The binder covers a patch of β-strands, with adjoining loops and the end of a helix, on the 3-hydroxyacyl-ACP dehydratase of Vibrio taketomensis. It is an antibody Fv whose heavy chain (HC) and light chain (LC) are each numbered sequentially. Every structure and outcome here comes from computer prediction, and none from an assay.

Target sequence: MIRQLPLVTQVTRDEQICTLSMLIQPTLKYFRGHFDEFPILPGVVQLDWALHYAQDVFEQSFELCGMEVVKYQCPISPNTELLLELVWYRELNKLSFRYFDSQVSYSQGKVKLK

Starting design: VH: QVQLQQSRAELARPGASVKMSCKASGYSFSLYEMQWVKQRPGQALEWIGYIFAARNTIKNNQKFKDKATLTADKSSSTAYMQLSSLTSDDSAVYYCARVGFRDDYWGQGTTLTVSS VL: DIVLTQSPAILSVTPGDSVSLSCRASQSVRNYLHWYQQRSHESPRLLITYASYSASGIPSRFSGNGSGTDFTLNINSVETEDFGMYFCQQVSRVPYTFGGGTKLEIK

The predicted pose of the binder on its target:
Amino acid sequence: MIRQLPLVTQVTRDEQICTLSMLIQPTLKYFRGHFDEFPILPGVVQLDWALHYAQDVFEQSFELCGMEVVKYQCPISPNTELLLELVWYRELNKLSFRYFDSQVSYSQGKVKLK
Amino acid sequence: QVQLQQSRAELARPGASVKMSCKASGYSFSLYEMQWVKQRPGQALEWIGYIFAARNTIKNNQKFKDKATLTADKSSSTAYMQLSSLTSDDSAVYYCARVGFRDDYWGQGTTLTVSS
Amino acid sequence: DIVLTQSPAILSVTPGDSVSLSCRASQSVRNYLHWYQQRSHESPRLLITYASYSASGIPSRFSGNGSGTDFTLNINSVETEDFGMYFCQQVSRVPYTFGGGTKLEIK
């Protein structure tokens, strides 16, 4: 399966925290559906993107070995501008991710890496 | 279209303070860091710091910690920088900028002249 | 603070020449290095991000390479509009320091 990605418009680094500013473009295949009047970004895609970008920005190959907490609080719709925040707890072999903007927390999770 | 409009040139006396502004339009202001950069005539660029409003984060170059104070007003999409205890070394052009992965946007610069 | 040393300080060339500008960091910045152009009396302009990625609208004659501490900006077949100042900036850790600049001037 070929991964489609959001439009990353800025990357901000602050030690072990990396923040990606992104536009969730409506042309993503994940919004296609004959019966959807209000398409939303699937939670599995949100997790997939978090792991993908974490491997890119931290220059590491990660293998997911567990999920501690994953919460999907608000749907992410086409044309949403938001932030993906990634925190790598390298001594604990954990990755934290959070999708949010200045007013809304969309999703967050913490996963265990090998 | 993205635009950064900076406040007009300032003339100040030593010891005074000035507050300059950078008004952003054409993008979601709080979702990007706003950087401030100093350039004295004929000199290199100096990084002052950034403010990232949605993260409630301000990062300062330690060299400017007691000199420059960065703030933002989300409702007006405006970043501010206050320079205090001015000396002739503060005479420079000051830029605000949004620097992204593939695109950058710079204000036109605000010239500060500090003279006795 | 990470110090960026640019060399040469001044590079005099004839249009059509190909040149390389050097930026050396005092410690590793991995690939977190940007290159800027600044013409006289203008704001800086982004050329290259993360050592090697071309910014939008930048002519293909500009390219960057390097990682760690040693970085190069290449300009193939310099055009008259390319004369001016060039700065590198590291964005690996705060403060995001700039190099001292290289002046590209007509011979």

At the outset, HC lies across the strands bearing target Thr9, Gln10, Thr12, Thr19 and Leu83, while LC meets target Val11, Arg13 and Glu59. Each mutant is made from the current lead, initially this design, and compared with it.

What happens with LC Tyr32Phe and LC Ser92Asn?

Predicted affinity rises sharply, and this mutant becomes the current lead. LC Phe32 gives up the tyrosine's hydrogen bond to target Arg13 but still rests against it. LC Asn92, replacing a serine with no steady partner, lies against that arginine, hydrogen-bonds to it, and pairs its backbone with that of target Glu15. LC Tyr50 also settles against target Val11. The arginine may be better held between a ring and a separate amide, though neither mutation is tested alone.

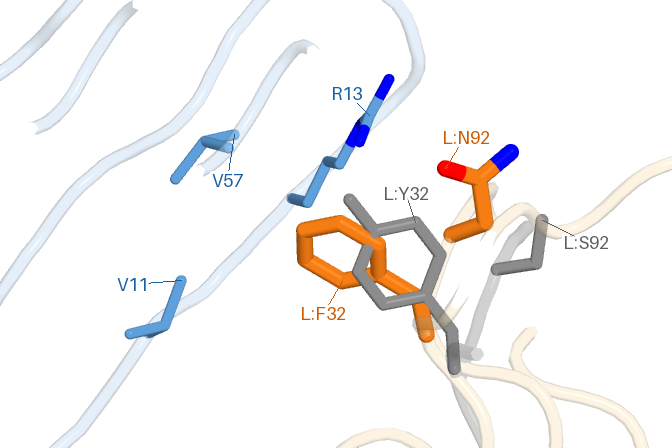
LC Tyr32Phe and Ser92Asn near target Val11, Arg13 and Val57, with old side chains gray, new ones orange and target residues blue. Here and below, any dashes link polar atoms that lie close in one sampled model; the text follows the consensus of the predictions, so the two can differ.

How does LC Asn31Lys fare?

It raises predicted affinity and is carried forward. Both side chains only graze target Glu59, and HC Glu33 loses its packing against target Gln10, so the contacts do not explain the gain. A positive charge plausibly suits the acidic neighborhood of target Asp56 and Glu59.

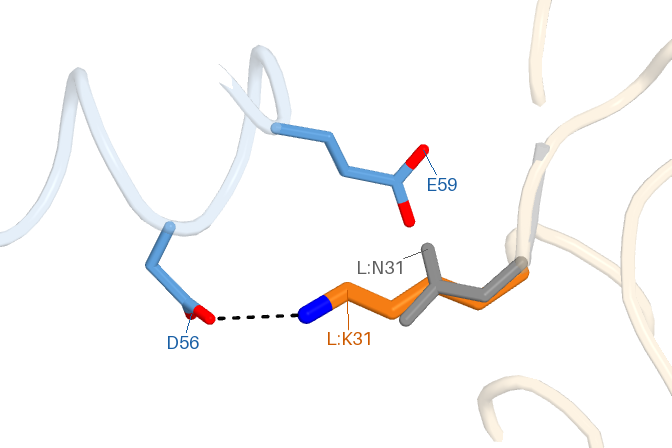
LC Asn31Lys beside target Asp56 and Glu59.

What follows from LC Arg30His with LC Tyr50Gln?

Predicted affinity rises, and both mutations join the current lead. LC Arg30 forms a salt bridge with target Glu59 and bonds to the backbone of target Phe58, but sits close to target Arg13 and Arg90. Histidine simply hydrogen-bonds to the glutamate. LC Gln50 gives up the tyrosine's packing and backbone bond at target Val11, while LC Lys31 gains a bond to the backbone of target Asp56. Relief of charge repulsion may help outweigh the lost contacts, but the mutations' shares are unknown.

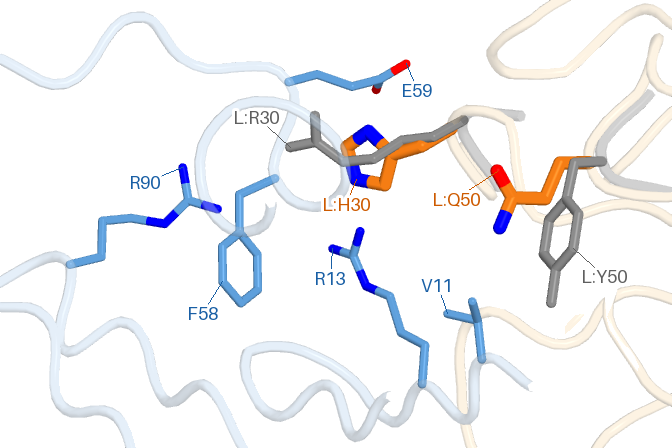
LC Arg30His and Tyr50Gln with target Val11, Arg13, Glu59 and Arg90.

What do HC Phe52Ser and HC Val99Glu do together?

They bring a large fall in predicted affinity, so the current lead stays. The HC Phe52 ring spans target Thr12, Thr19 and Leu83, whereas serine holds none of them. HC Glu99 retains the backbone bond to target Gln10. HC Arg55 stops packing against target Thr19, although HC Lys59 gains a salt bridge to target Asp14. Lost nonpolar cover, a poorly accommodated charge or both could be responsible.

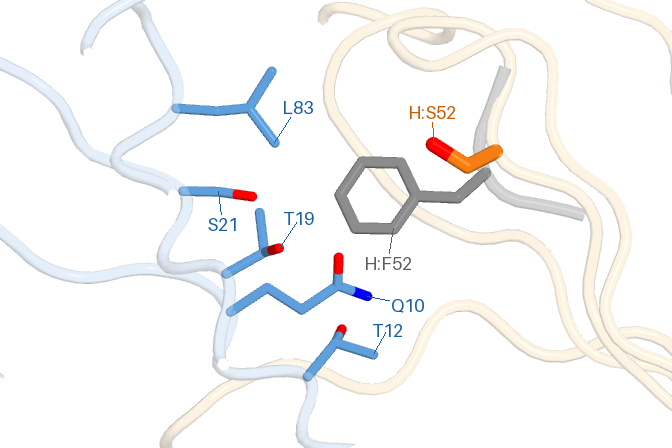
HC Phe52Ser facing target Thr12, Thr19 and Leu83.

What is the effect of HC Glu33Asn?

Predicted affinity is about the same, and the mutation is not kept. The backbone bond to target Gln10 persists, while packing against target Thr12 gives way to a hydrogen bond. The negative charge appears dispensable.

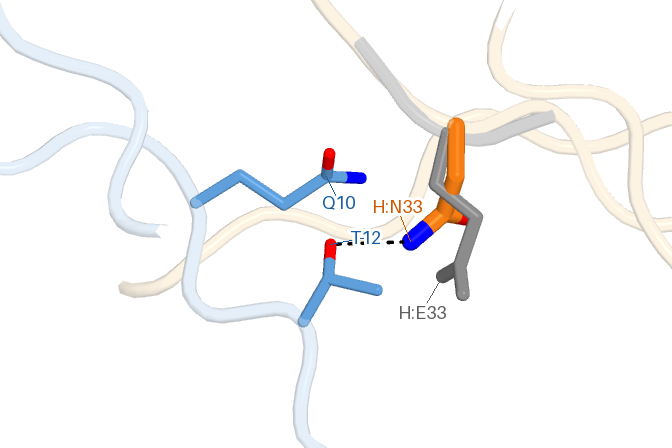
HC Glu33Asn beside target Gln10 and Thr12.

How does HC Ser30Ala paired with LC His30Gly compare?

The pair leaves predicted affinity essentially level, and the current lead stands. Hydrogen bonds from HC Ser30 to target Ser102 and from LC His30 to target Glu59 dwindle to glancing contacts. The backbone of LC Lys31 picks up a bond to that glutamate, which may compensate. Glycine, like histidine, also avoids placing a full positive charge near the target's arginines.

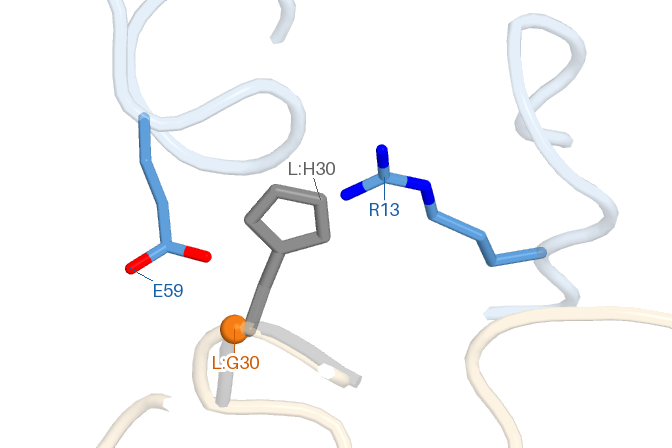
LC His30Gly near target Arg13 and Glu59.

What comes of HC Tyr32Leu with LC Tyr96Asp?

Predicted affinity falls steeply, and the mutant is set aside. In the current lead, HC Tyr32 hydrogen-bonds to target Thr9 and lies against target Thr9, Gln10 and Ser21, while LC Tyr96 bonds to the backbone of target Arg13. The mutant cannot be placed reliably, so its contacts are unknown. Both replacements are shorter, and aspartate might also be repelled by target Asp14.

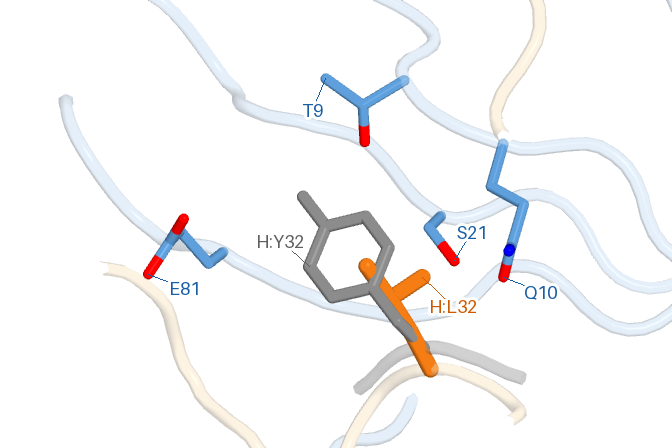
HC Tyr32Leu laid onto the current lead's pose, near target Thr9, Gln10 and Ser21.

Where do HC Gly100Tyr and LC Arg93Lys take the design?

Predicted affinity falls far below the current lead's, and neither is retained. HC Gly100 just brushes target Thr9 and Gln10, and LC Arg93 lies along target Glu15 in a salt bridge. No dependable pose emerges for the mutant. Since lysine preserves the charge, crowding by the new ring is a reasonable but unproven guess.

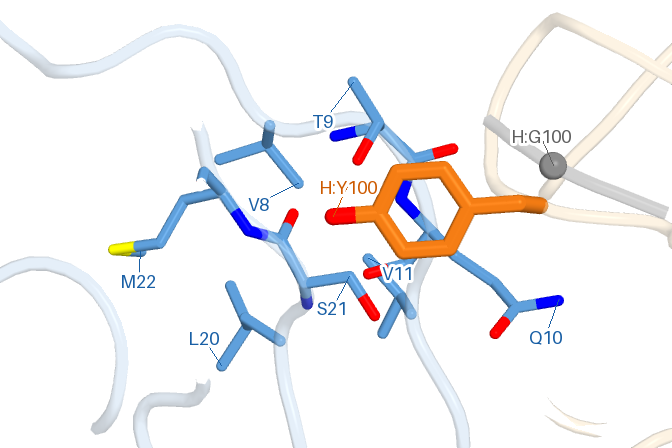
HC Gly100Tyr laid onto the current lead's pose, near target Thr9, Gln10 and Ser21.

What happens with HC Glu33Ile?

Predicted affinity holds steady, so glutamate stays. Isoleucine keeps both the backbone bond to target Gln10 and the packing against target Thr12, though HC Arg55 loses its packing with target Thr19. Acidic, neutral polar and nonpolar residues all serve here, suggesting that the backbone matters more than the side chain.

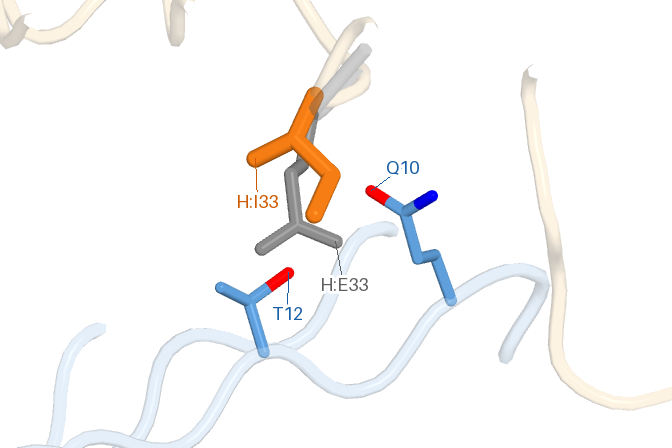
HC Glu33Ile beside target Gln10 and Thr12.

How do LC Arg93His and LC Tyr96Ile fare?

A large fall in predicted affinity rules out the pair. With no trustworthy pose, only the old contacts offer clues. Mostly neutral histidine is unlikely to preserve the salt bridge to target Glu15, and isoleucine has no hydroxyl to offer the backbone of target Arg13. Either loss could matter.

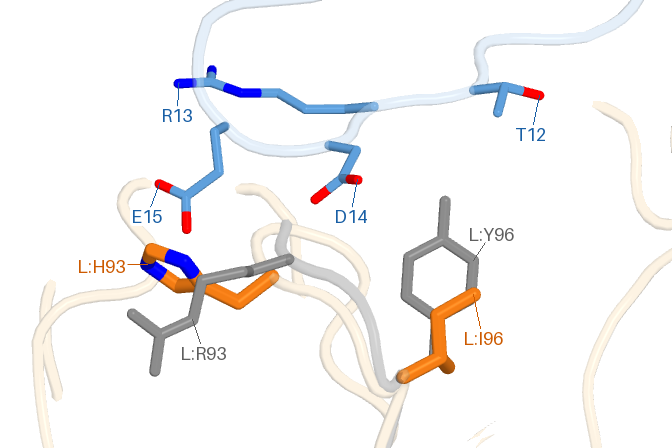
LC Arg93His and Tyr96Ile laid onto the current lead's pose, along target Thr12 to Glu15.

What does LC Val94Met do?

Predicted affinity falls, and valine is retained. Both residues touch target Asp14 and hydrogen-bond to it through their backbone, so the contacts leave the loss unexplained. A compact, branched side chain may fit this loop better than a long, flexible one.

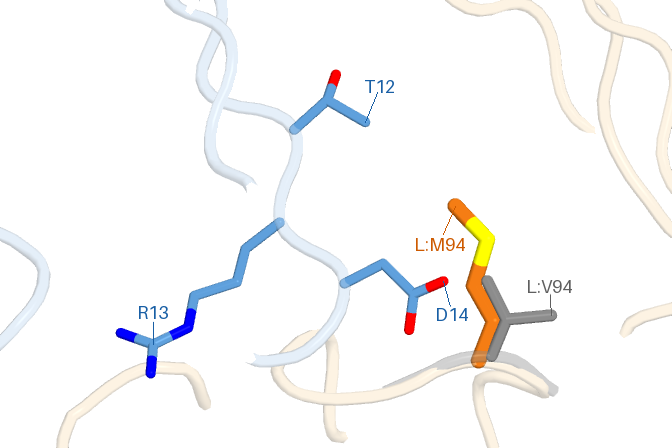
LC Val94Met near target Thr12, Arg13 and Asp14.

What results from HC Leu31Met with HC Arg98Ala?

This mutant loses predicted affinity and is dropped. HC Met31 keeps the backbone bond to target Ser21 and contact with target Glu81, but trades packing against target Leu83 and Asp101 for Ser21 and Leu82. HC Ala98 loses a faint contact with target Gln10. HC Ala54 and Arg55 gain contact with target Leu83, yet HC Tyr32 loses its bond to target Thr9, and HC Ser30 its bond to target Ser102. Either mutation might unsettle the loop carrying those last two binder residues.

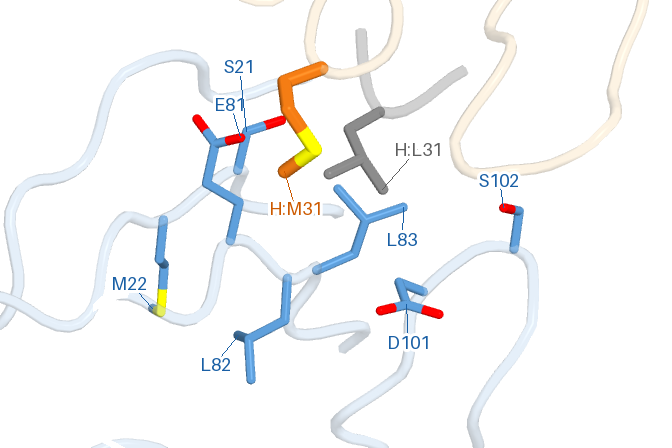
HC Leu31Met among target Ser21, Glu81, Leu82, Leu83 and Asp101.

How does HC Lys59Leu compare?

Predicted affinity falls sharply, and lysine stays. It only skims target Asp14 in the current lead, and the mutant has no reliable pose, so direct contacts cannot account for so large a loss. The lysine does form a salt bridge with that aspartate in the starting design, hinting that its charge matters even at a distance.

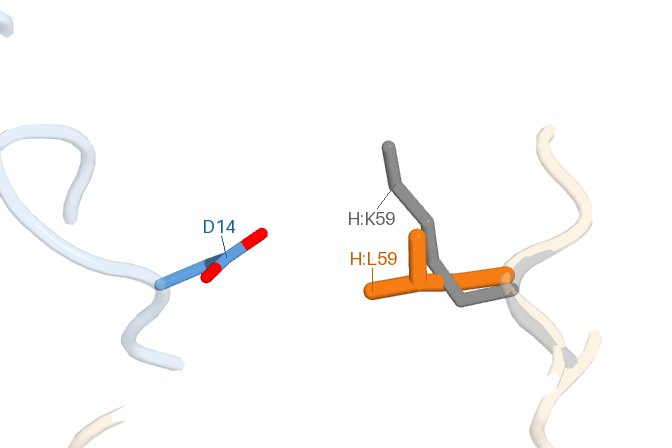
HC Lys59Leu laid onto the current lead's pose, near target Asp14.

What follows from HC Leu31Gln and HC Ala54Tyr?

Predicted affinity falls, leaving the current lead in place. HC Gln31 adds hydrogen bonds to the backbones of target Glu81 and Ser102 but no longer packs against target Glu81 or Leu83. HC Tyr54 exchanges alanine's contact with target Ser102 for packing against target Phe100 and a bond to target Arg98. HC Arg55 lets go of target Thr19 and approaches that same positive target arginine, and HC Ser30 loses its hydrogen bond. The new polar bonds apparently do not repay these disruptions.

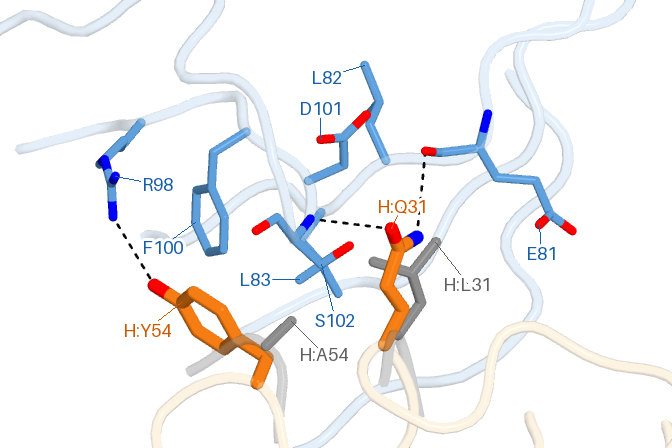
HC Leu31Gln and Ala54Tyr with target Glu81, Leu83, Arg98, Phe100 and Ser102.

What is the effect of HC Tyr32Val?

It lowers predicted affinity and is not adopted. Valine still touches target Gln10 but loses the hydrogen bond to target Thr9 and the packing against target Thr9 and Ser21. This single mutation isolates the tyrosine's value, which probably lies in a broad ring reaching across neighboring strands with a hydroxyl at its tip.

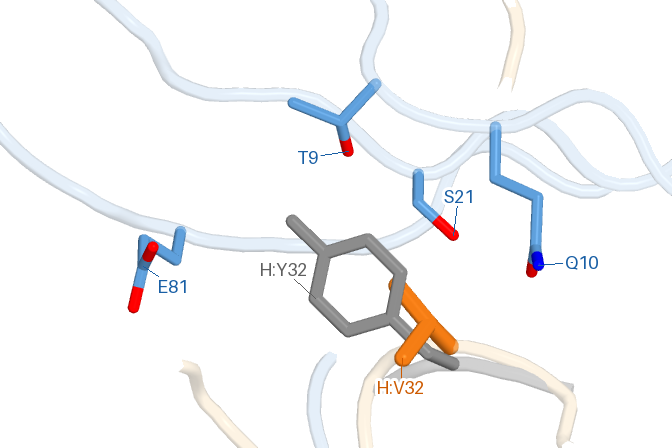
HC Tyr32Val facing target Thr9, Gln10 and Ser21.

What do HC Leu31Val and HC Tyr32Glu do together?

Predicted affinity falls a long way, and both are discarded. HC Val31 retains only contact with target Glu81, and HC Glu32 finds no steady partner. The binder shifts: HC Ser28 and the HC Glu33 backbone lose their hydrogen bonds, while new contacts include HC Phe101 against target Leu7. Shrinking two adjacent side chains and adding an acid near target Glu81 may leave this loop poorly seated.

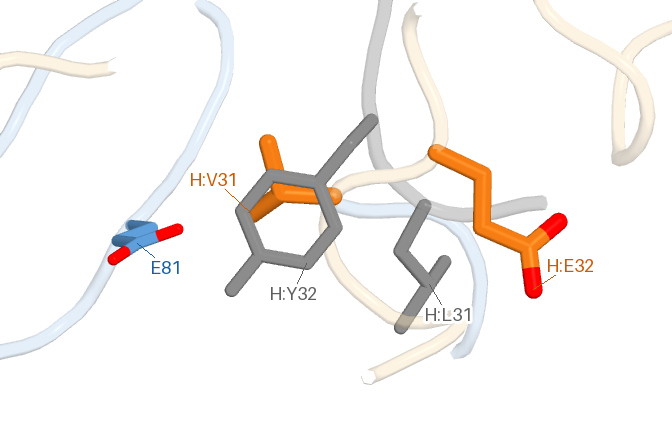
HC Leu31Val and Tyr32Glu near target Glu81, with the old binder laid onto the new pose.

How does LC Phe32Met with LC Arg93Glu fare?

Predicted affinity declines, so the current lead is kept. LC Met32 still meets target Arg13 but misses target Val57, which the ring also covers. LC Glu93 remains against target Glu15, turning a salt bridge into a meeting of like charges, and LC Lys31 loses its bond to the backbone of target Asp56. Repulsion and reduced packing are both plausible causes.

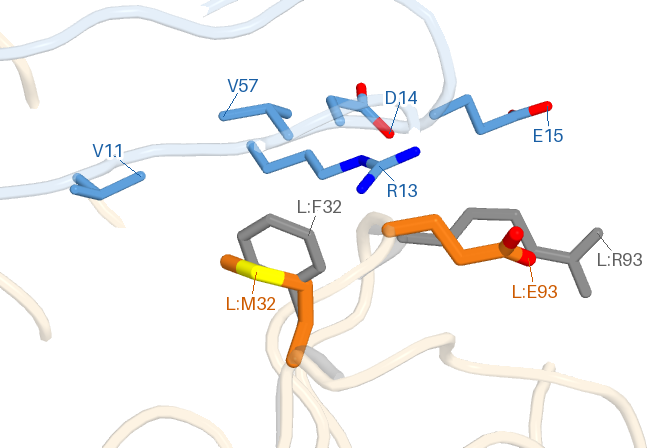
LC Phe32Met and Arg93Glu with target Arg13, Glu15 and Val57.

What comes of HC Leu31Tyr with HC Gly100Asn?

The result is a steep fall in predicted affinity, and neither mutation is kept. HC Tyr31 preserves leucine's contacts except that with target Leu83, while HC Asn100 presses against target Thr9, which glycine scarcely reaches. HC Ser30, Phe52 and Arg55 lose contacts with target Ser102, Thr12 and Thr19, respectively. Added bulk at either site may lift neighboring loops from the surface.

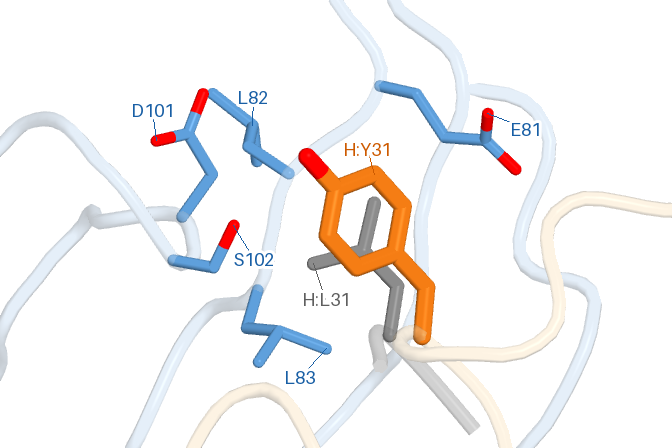
HC Leu31Tyr near target Glu81, Leu83 and Asp101.

The best design overall is the third mutant, carrying LC Arg30His, Asn31Lys, Tyr32Phe, Tyr50Gln and Ser92Asn with an unchanged HC. Its predicted affinity is far above the starting design's, and its interface is modelled with confidence.

Final design: VH: QVQLQQSRAELARPGASVKMSCKASGYSFSLYEMQWVKQRPGQALEWIGYIFAARNTIKNNQKFKDKATLTADKSSSTAYMQLSSLTSDDSAVYYCARVGFRDDYWGQGTTLTVSS VL: DIVLTQSPAILSVTPGDSVSLSCRASQSVHKFLHWYQQRSHESPRLLITQASYSASGIPSRFSGNGSGTDFTLNINSVETEDFGMYFCQQVNRVPYTFGGGTKLEIK

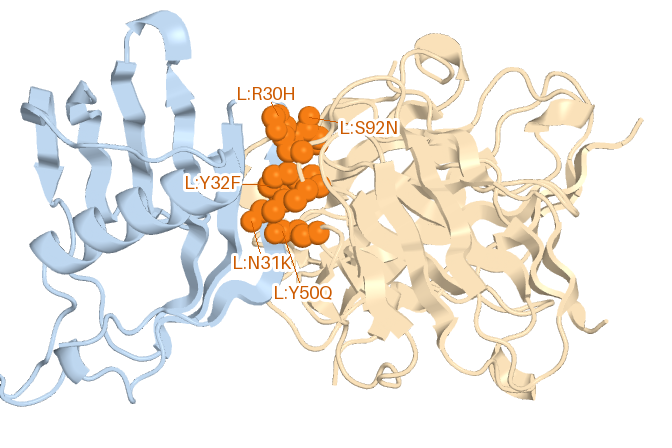
The final complex, with the target pale blue, the binder pale orange and side chains that differ from the start as orange spheres.

Over the target's strands, the predictions favor aromatic and moderately sized nonpolar side chains: HC Tyr32 on target Thr9, Gln10 and Ser21, and HC Leu31 and Phe52 around target Leu83. Only the tyrosine is tested alone. Backbone bonds from HC positions 33, 99 and 101 hold target Thr9 and Gln10, with HC position 33 accepting varied side chains.

Around the charged part of the site, they favor LC Phe32 and Asn92 flanking target Arg13, LC Tyr96 bonding to its backbone, and compact LC Val94 against target Asp14. Positive residues suit the target's acids: LC Lys31 forms a salt bridge with Asp56, LC Arg93 with Glu15 and HC Arg55 with Glu85, while HC Lys59 lies near Asp14. Single mutations support both lysines.

The predictions argue against trimming HC Tyr32, making HC Lys59 nonpolar or lengthening LC Val94. Paired mutations suggest, less firmly, avoiding arginine at LC position 30, an acid at LC position 93, bulk at HC Gly100, replacement of HC Leu31, and loss of the ring at HC Phe52 or LC Tyr96.